# Fitting a nanobody to an Hpt domain

A histidine, the kind of residue that Hpt domains use to relay a phosphoryl group, marks this largely helical site on an Hpt domain-containing protein from Nocardioides. Every structure and binding outcome described here is computed, not measured.

Target sequence: MEAVDRAVLERLADELGDHEAVVEIVRGYLDLLPSRLDELDIDPATETGDEATRPRRLAAHTLKSGAMLLGASALAGAAEQVEHGGGSVEAVRVEARSAARDWRRWLANALARNPRHQ

Starting nanobody: QVQLQESGGGLVQPGGSLRLSCAASGSTGIIYMMGWYRQAPGKQREQVATIILPDYIKYADSVKGRFTISRDNAKNTVYLQMNSLKPEDTAVYYCNAREIDLGLTYSSSWGQGTQVTVSS

Predicted complex (target, then binder):
């Protein structure tokens, strides 16, 4: 069962007219993923109300948006739940690990298809 | 749906600087790409600088090292800092934003353009 829909990545490549751009976007998202996940763990215990949860909601929104663009619908769904005050951060981490595995696999295949020596 | 408000153009001497701004409003989806294109008289519109989520940046070769694009995520606003301007940079500069909506339909919007003139 794949966490990343390759068809979404190929459609983005078509929209951009540039497959290498998608490679770099995926790589950039992966590079930032650990810090984005850490932002979800910010404890609001010392503050109350909407401001206490705003950093978590913004981090969840950012994860959701990138996940949608890059074909990781389960990750996007988990992040959306956290954005709206439900779900769990652990559920987001589980889906992020699965998506990261599939994105790394996709990157490896994409680089093998278009080596610099051609 | 996305509406773009550009500002910051003008007349400047060679070697001078300008900063362009473009603010996006009216999005009903995800603005995954914002950036700047330019069109000189008698030429085709060409890409200058773009940002794609989360932070992938692409510059035209002719502006690398002189132009810097940045984004204020809280305001859906993109800026183009243009340094060491040359007469060849004279053009109308257009902001572009690309959106994907919740139904996964892609769309593109353009600003009205702002004139940049580099002349001694």
């Amino acid at each position: 069962m794949e966490a990343v829909d390759r068809a979404v990545l190929e459609r983005l490549a078509d929209e951009l007219g540039d497959h290498e751009a998608v490679v770099e976007i995926v790589r950039g998202y992966l590079d930032l993923l650990p810090s984005r996940l850490d932002e979800l763990d910010i404890d609001p215990a010392t503050e109350t109300g909407d401001e206490a949860t705003r950093p978590r909601r913004l981090a969840a929104h950012t994860l959701k948006s990138g996940a949608m663009l890059l074909g990781a619908s389960a990750l996007a769904g988990a992040a959306e739940q956290v954005e709206h005050g439900g779900g769990s951060v652990e559920a987001v981490r589980v889906e992020a690990r699965s998506a990261a595995r599939d994105w790394r696999r996709w990157l490896a295949n994409a680089l093998a298809r278009n080596p610099r020596h051609q | 749906q996305v509406q773009l408000q550009e500002s910051g153009g003008g007349l400047v001497q060679p070697g001078g600087s300008l900063r362009l701004s473009c603010a996006a409003s009216g999005s009903t989806g995800i603005i995954y790409m914002m950036g700047w294109y330019r069109q000189a008289p008698g030429k085709q519109r060409e890409q200058v600088a773009t940002i794609i989520l989360p932070d992938y940046i692409k510059y035209a070769d002719s502006v690398k090292g002189r132009f810097t694009i940045s984004r204020d995520n809280a305001k859906n606003t993109v800026y183009l800092q243009m340094n060491s301007l040359k007469p060849e940079d004279t053009a109308v500069y257009y902001c572009n934003a690309r959106e994907i909506d919740l139904g996964l339909t892609y769309s593109s919007s353009w600003g009205q353009g702002t004139q940049v003139t580099v002349s001694s």

Residues are numbered sequentially along each chain, not by an antibody scheme. Initially, the binder's CDR1 loop lies against target Ser65, Met68 and Leu69. CDR2 spans target residues from Leu16 to Leu32, and CDR3 reaches target Arg11, Leu12 and Glu15. Each trial mutates the running best, and only improvements are carried forward.

## Around target Ser65 and Glu15

What follows from I30N in CDR1 and D55N in CDR2? Predicted affinity is about the same. Binder Ile30 rests against target Ser65 and Met68, whereas the polar Asn30 only grazes Met68. Binder residue 55 stays peripheral, brushing target Leu32.

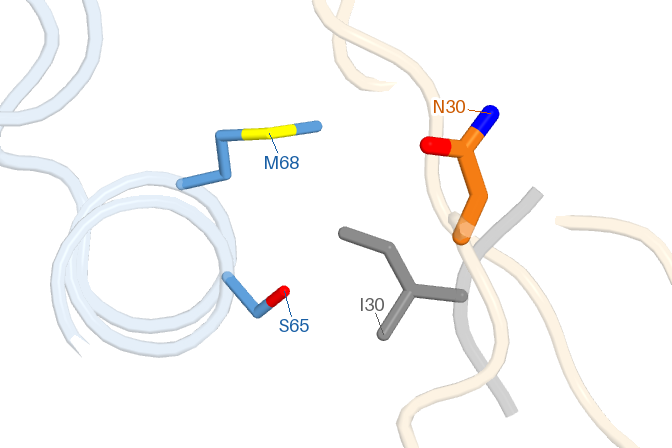
I30N beside target Ser65 and Met68, with the old side chain gray, the new one orange and target residues blue. In every panel, a dashed line is a polar contact in that particular model; the discussion ignores those that don't recur across predictions.

What if I30N comes with Y106R in CDR3? Again the prediction is level. Binder Arg106 trades tyrosine's packing for a salt bridge to target Glu15 and a hydrogen bond to the target's Val8 backbone. Binder Tyr32 and Arg98 also engage Glu15, but repulsion between Arg106 and target Arg11 may offset the gains.

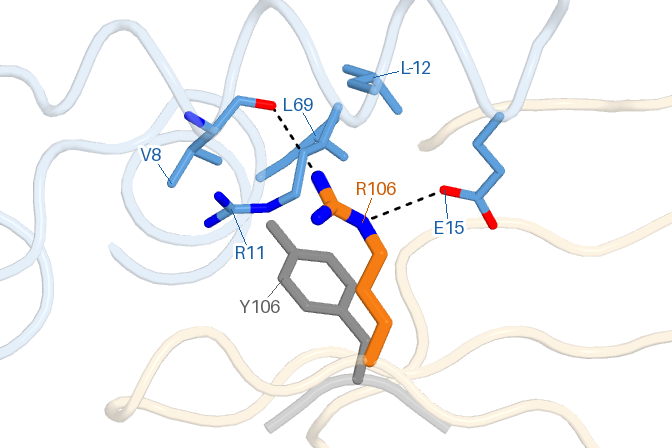
Y106R near target Val8, Arg11 and Glu15, with the old binder laid onto the new pose.

How do I30N, D55N and Y106R fare together with D101F in CDR3? This is a better predicted binder and becomes the running best. Binder Asn30 now hydrogen-bonds to target Ser65, while binder Tyr32, Arg98 and Arg106 converge on target Glu15. Binder Phe101 only skims target Met68, and no single mutation can take the credit.

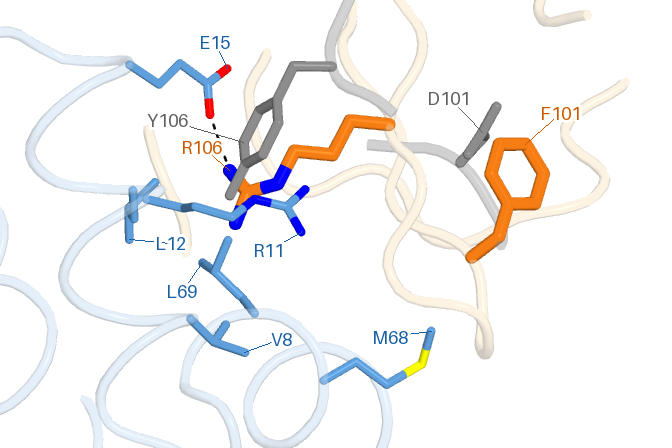
Y106R and D101F with target Arg11, Glu15 and Met68.

## The target's stretch from Glu15 to Leu32

What do Y56F in CDR2 and R106G do? Predicted affinity falls sharply, and the binder cannot be placed reliably. The mutations remove a hydroxyl beside target Glu24 and a salt bridge to target Glu15, and either could matter.

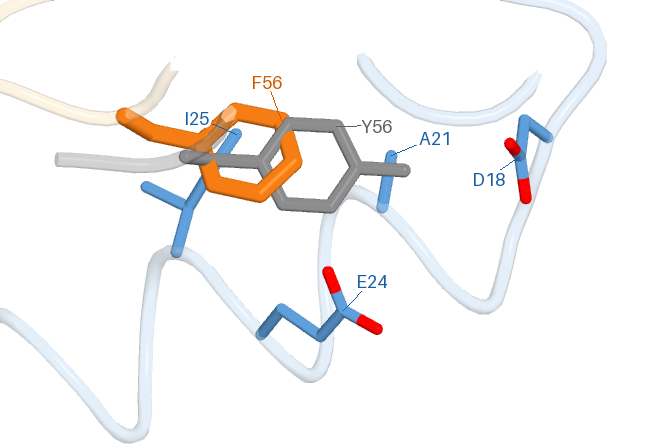
Y56F beside target Ala21, Glu24 and Ile25.

And I52W in CDR2, with R98E, L102R and R106Y in CDR3? By the model, this variant is far less likely to bind, and its placement is uncertain. Both arginines paired with target Glu15 are gone, one replaced by a like-charged glutamate, and tryptophan may crowd target Leu16 and Ile25.

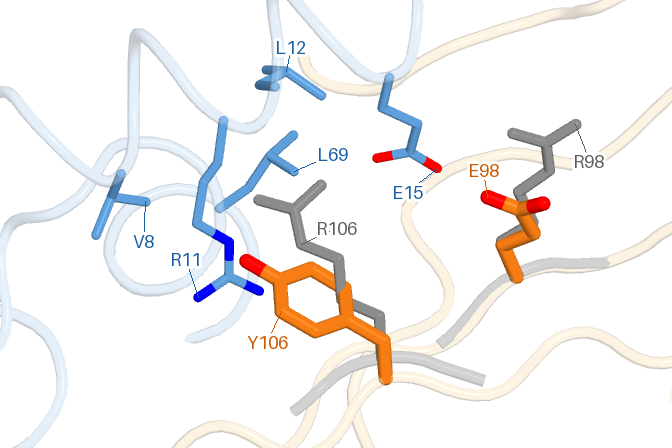
R106Y and R98E near target Arg11 and Glu15, with the variant laid onto the earlier pose.

Where do Y32F in CDR1 and P54L in CDR2 lead? Predicted affinity rises, and both are kept. Binder Phe32 retains target Leu69 but cannot hydrogen-bond to Glu15, and binder Leu54 only brushes target Arg36 and Thr62. Binder Leu53, however, settles against target Gly66 and Leu69, perhaps because removing proline lets the loop adjust.

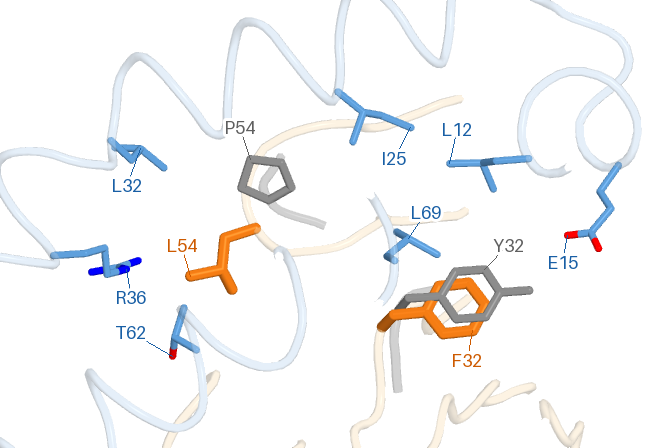
P54L and Y32F with target Glu15, Arg36, Thr62 and Leu69.

What about F32L, N55K, Y56P and, in CDR3, L104G? The design comes out far behind in the prediction, with no dependable arrangement. Among several possible causes, proline removes the ring covering target Ala21, Glu24 and Ile25 and constrains the binder's backbone.

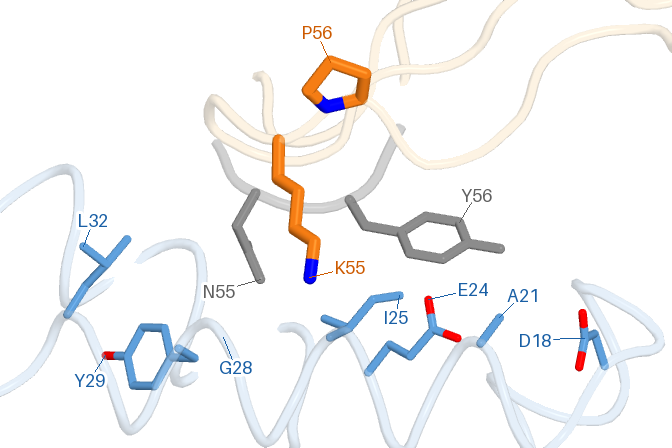
N55K and Y56P near target Glu24, Ile25 and Gly28, with the variant laid onto the earlier pose.

How are the hydrophobic exchanges I52F and L104M received? Predicted affinity decreases greatly. Binder Phe52 still meets target Leu16 and Ile25, and binder Met104 reaches target Val8, but binder Asn30 loses target Ser65. The larger ring may shift the binder, though its effect is not isolated.

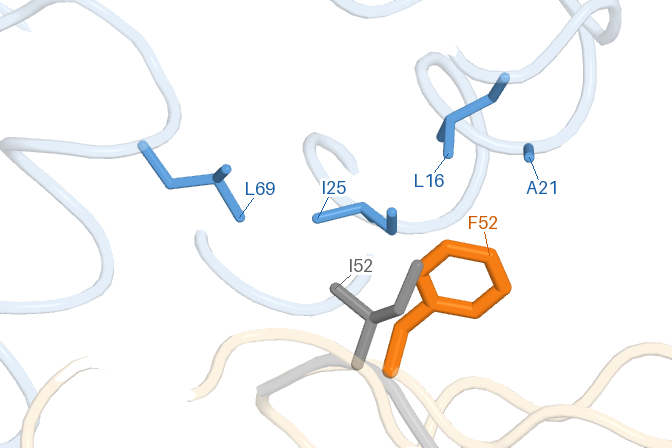
I52F beside target Leu16 and Ile25.

## The surface around target Leu69

Does F32M alone change the outlook? Predicted affinity hardly moves. The flexible methionine keeps target Leu69 and adds Ser65 and Met68, while binder Asn30 loses its hydrogen bond to Ser65. Gains and losses seem to cancel.

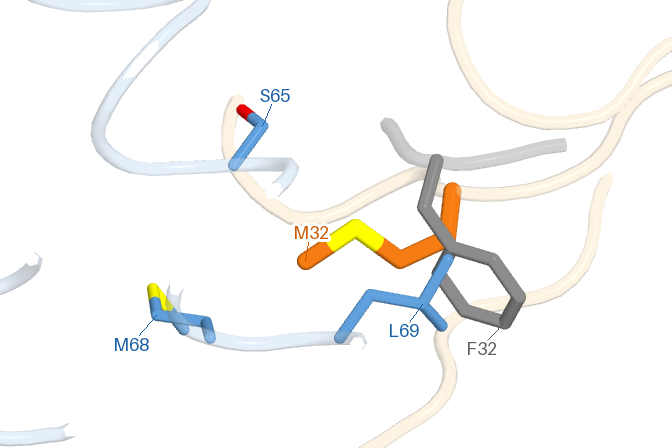
F32M with target Ser65, Met68 and Leu69.

What comes of L53M in CDR2 with F101M, L102R and R106E? The result is a much poorer predicted binder. Binder Met53 newly reaches target Ile25 and Tyr29, but binder Arg102 gives up leucine's fit against target Met68 and Glu80. Binder Glu106 also puts a negative charge beside target Glu15, probably turning attraction into repulsion.

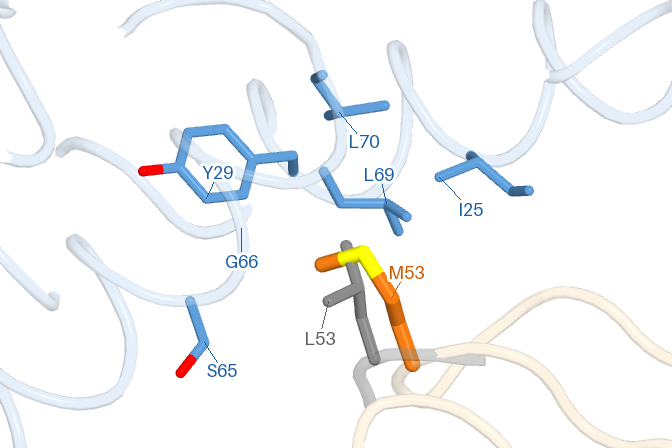
L53M among target Ile25, Tyr29, Gly66 and Leu69.

How does F32V pair with L54Q? The prediction is roughly a tie. Binder Gln54 hydrogen-bonds to target Arg36 and Thr62, and binder Val32 touches target Ser65 as well as Leu69. Binder Asn30 again loses Ser65, which may cancel the benefit.

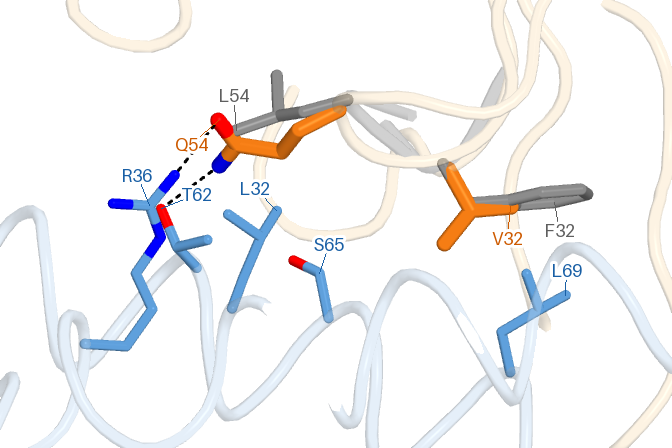
F32V and L54Q with target Arg36, Thr62, Ser65 and Leu69.

What happens with N30F, I52M, L102I and R106N? Binding becomes far less likely, by the model, and no trustworthy complex emerges. Phenylalanine cannot reproduce binder Asn30's hydrogen bonds to target His61 and Ser65, and binder Asn106 has no charge to offer target Glu15. Both are plausible costs.

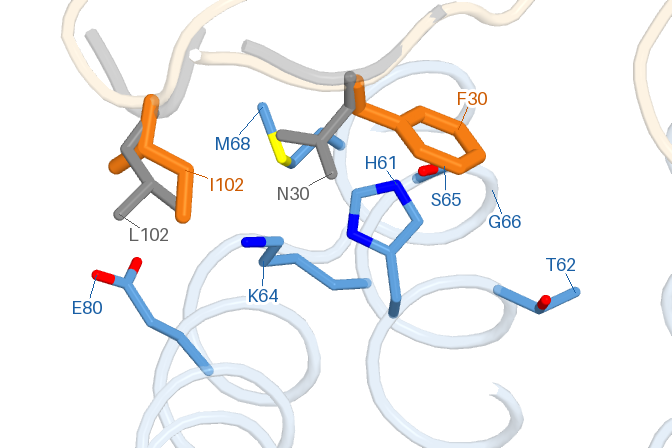
N30F and L102I near target His61, Ser65, Met68 and Glu80, with the variant laid onto the earlier pose.

What does returning a hydroxyl through F32Y do? Predicted affinity increases, giving a new running best. Binder Tyr32 keeps target Leu69 and regains the hydrogen bond to Glu15, and binder Arg98 recovers its salt bridge there. Tyrosine appears to suit this border between hydrophobic and acidic surfaces, which suggests that the earlier gain came from P54L.

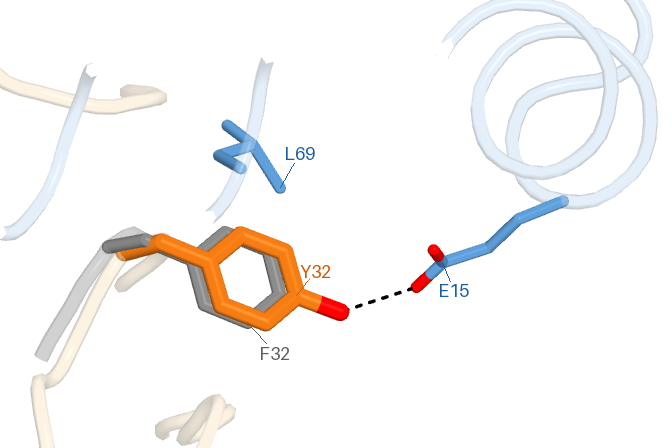
F32Y with target Glu15 and Leu69.

## Target Arg36, His61 and the wider interface

What is the effect of L54E with G103S in CDR3? The pair comes out ahead in the prediction and is carried forward. Where leucine made only glancing contact, binder Glu54 forms a salt bridge with target Arg36 and lies against target Leu32 and Thr62. Binder residue 103 makes no lasting contact before or after, so the charge pairing is the likelier cause.

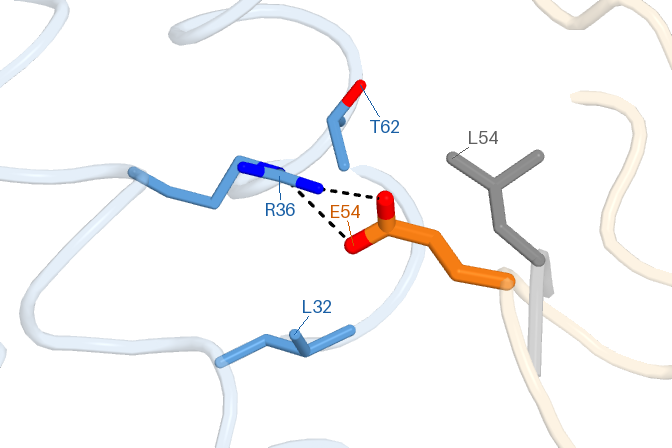
L54E with target Leu32, Arg36 and Thr62.

How does the similarly sized side chain of N30L compare? Predicted affinity falls steeply. Leucine touches target Lys64, Ser65 and Met68 but forfeits asparagine's hydrogen bonds to target His61, Lys64 and Ser65. Since I30N made little difference in the first trials, asparagine's value seems to depend on the binder sitting where these bonds can form.

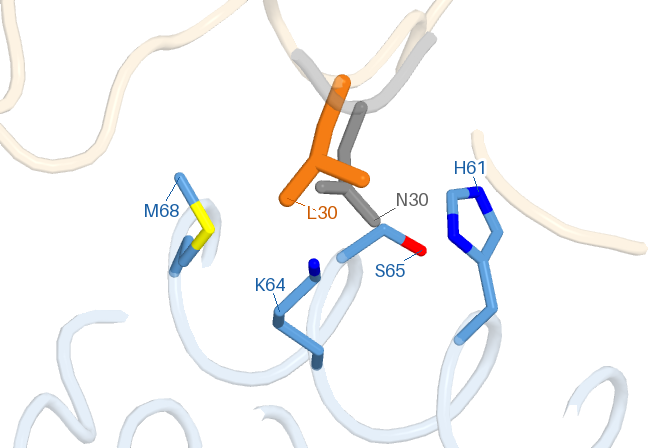
N30L with target His61, Lys64, Ser65 and Met68.

What about N30F alongside L53I, N55Y and R98L? This is a far poorer predicted binder. The hydrogen bonds of binder Asn30 vanish, as do binder Asn55's bond to the target's Gly28 backbone and binder Arg98's salt bridge to target Glu15. Binder Ile53 retains only target Leu69. The losses cannot be weighed separately.

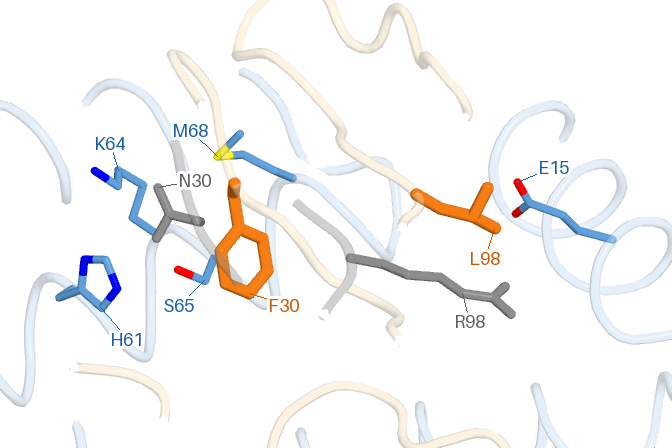
N30F and R98L with target Glu15, His61 and Ser65.

Where do Y32I, Y56H, L104Y and R106Y leave the design? It ends up far behind in the prediction. Binder His56 keeps tyrosine's neighbours, and binder Tyr104 fits more closely against target Val8 and Met68. Yet binder residues 32 and 106 both release target Glu15, a loss that added packing apparently cannot repay.

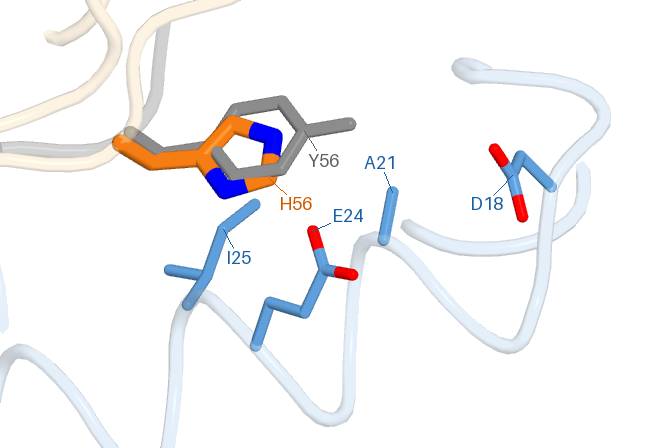
Y56H beside target Ala21, Glu24 and Ile25.

What results from E54L with I100T in CDR3? Predicted affinity decreases greatly. Binder Leu54 cannot form the salt bridge to target Arg36, and the smaller, polar Thr100 keeps target Met68 but loses Leu69. This fits a preference for glutamate at binder position 54, though either mutation may contribute.

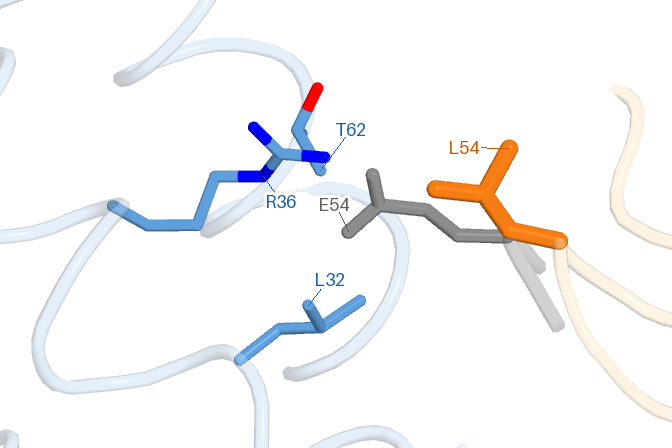
E54L with target Leu32, Arg36 and Thr62.

## The whole interface

The best design overall comes from the L54E and G103S trial. It differs from the start by I30N, P54E, D55N, D101F, G103S and Y106R, and is a far better predicted binder with a confidently modelled interface.

Final nanobody: QVQLQESGGGLVQPGGSLRLSCAASGSTGNIYMMGWYRQAPGKQREQVATIILENYIKYADSVKGRFTISRDNAKNTVYLQMNSLKPEDTAVYYCNAREIFLSLTRSSSWGQGTQVTVSS

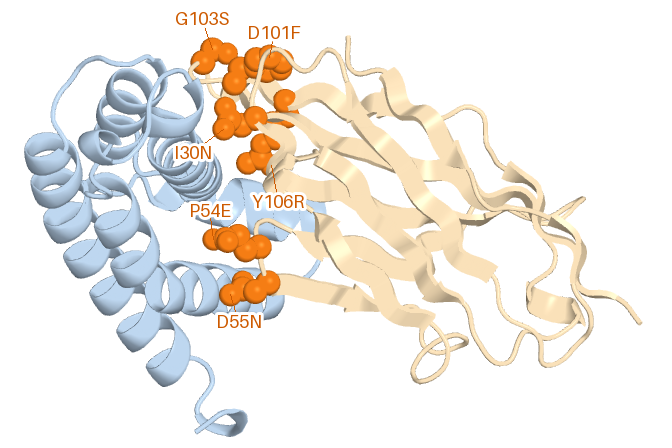
The final complex, with the target pale blue, the binder pale orange and side chains that differ from the start as orange spheres.

The predictions favor matched polar groups around a hydrophobic centre. Binder Asn30 offers a small amide to target His61, Lys64 and Ser65. Binder Tyr32, Arg98 and Arg106 surround target Glu15 with a hydroxyl and positive charges. Binder Glu54 supplies an acid for target Arg36, and binder Asn55 bonds to the backbone of target Gly28.

For packing, the favored design keeps aliphatic side chains: binder Ile52 against target Leu16 and Ile25, and binder Leu53, Ile100 and Leu102 around target Met68 and Leu69. Binder Tyr56 lays its ring over target Ala21, Glu24 and Ile25. These positions change only in combination, so their individual needs are less certain.

The predictions argue against hydrophobic replacements for an engaged Asn30, against removing or reversing the charges facing target Glu15 and Arg36 and, more tentatively, against aromatic bulk at binder position 52.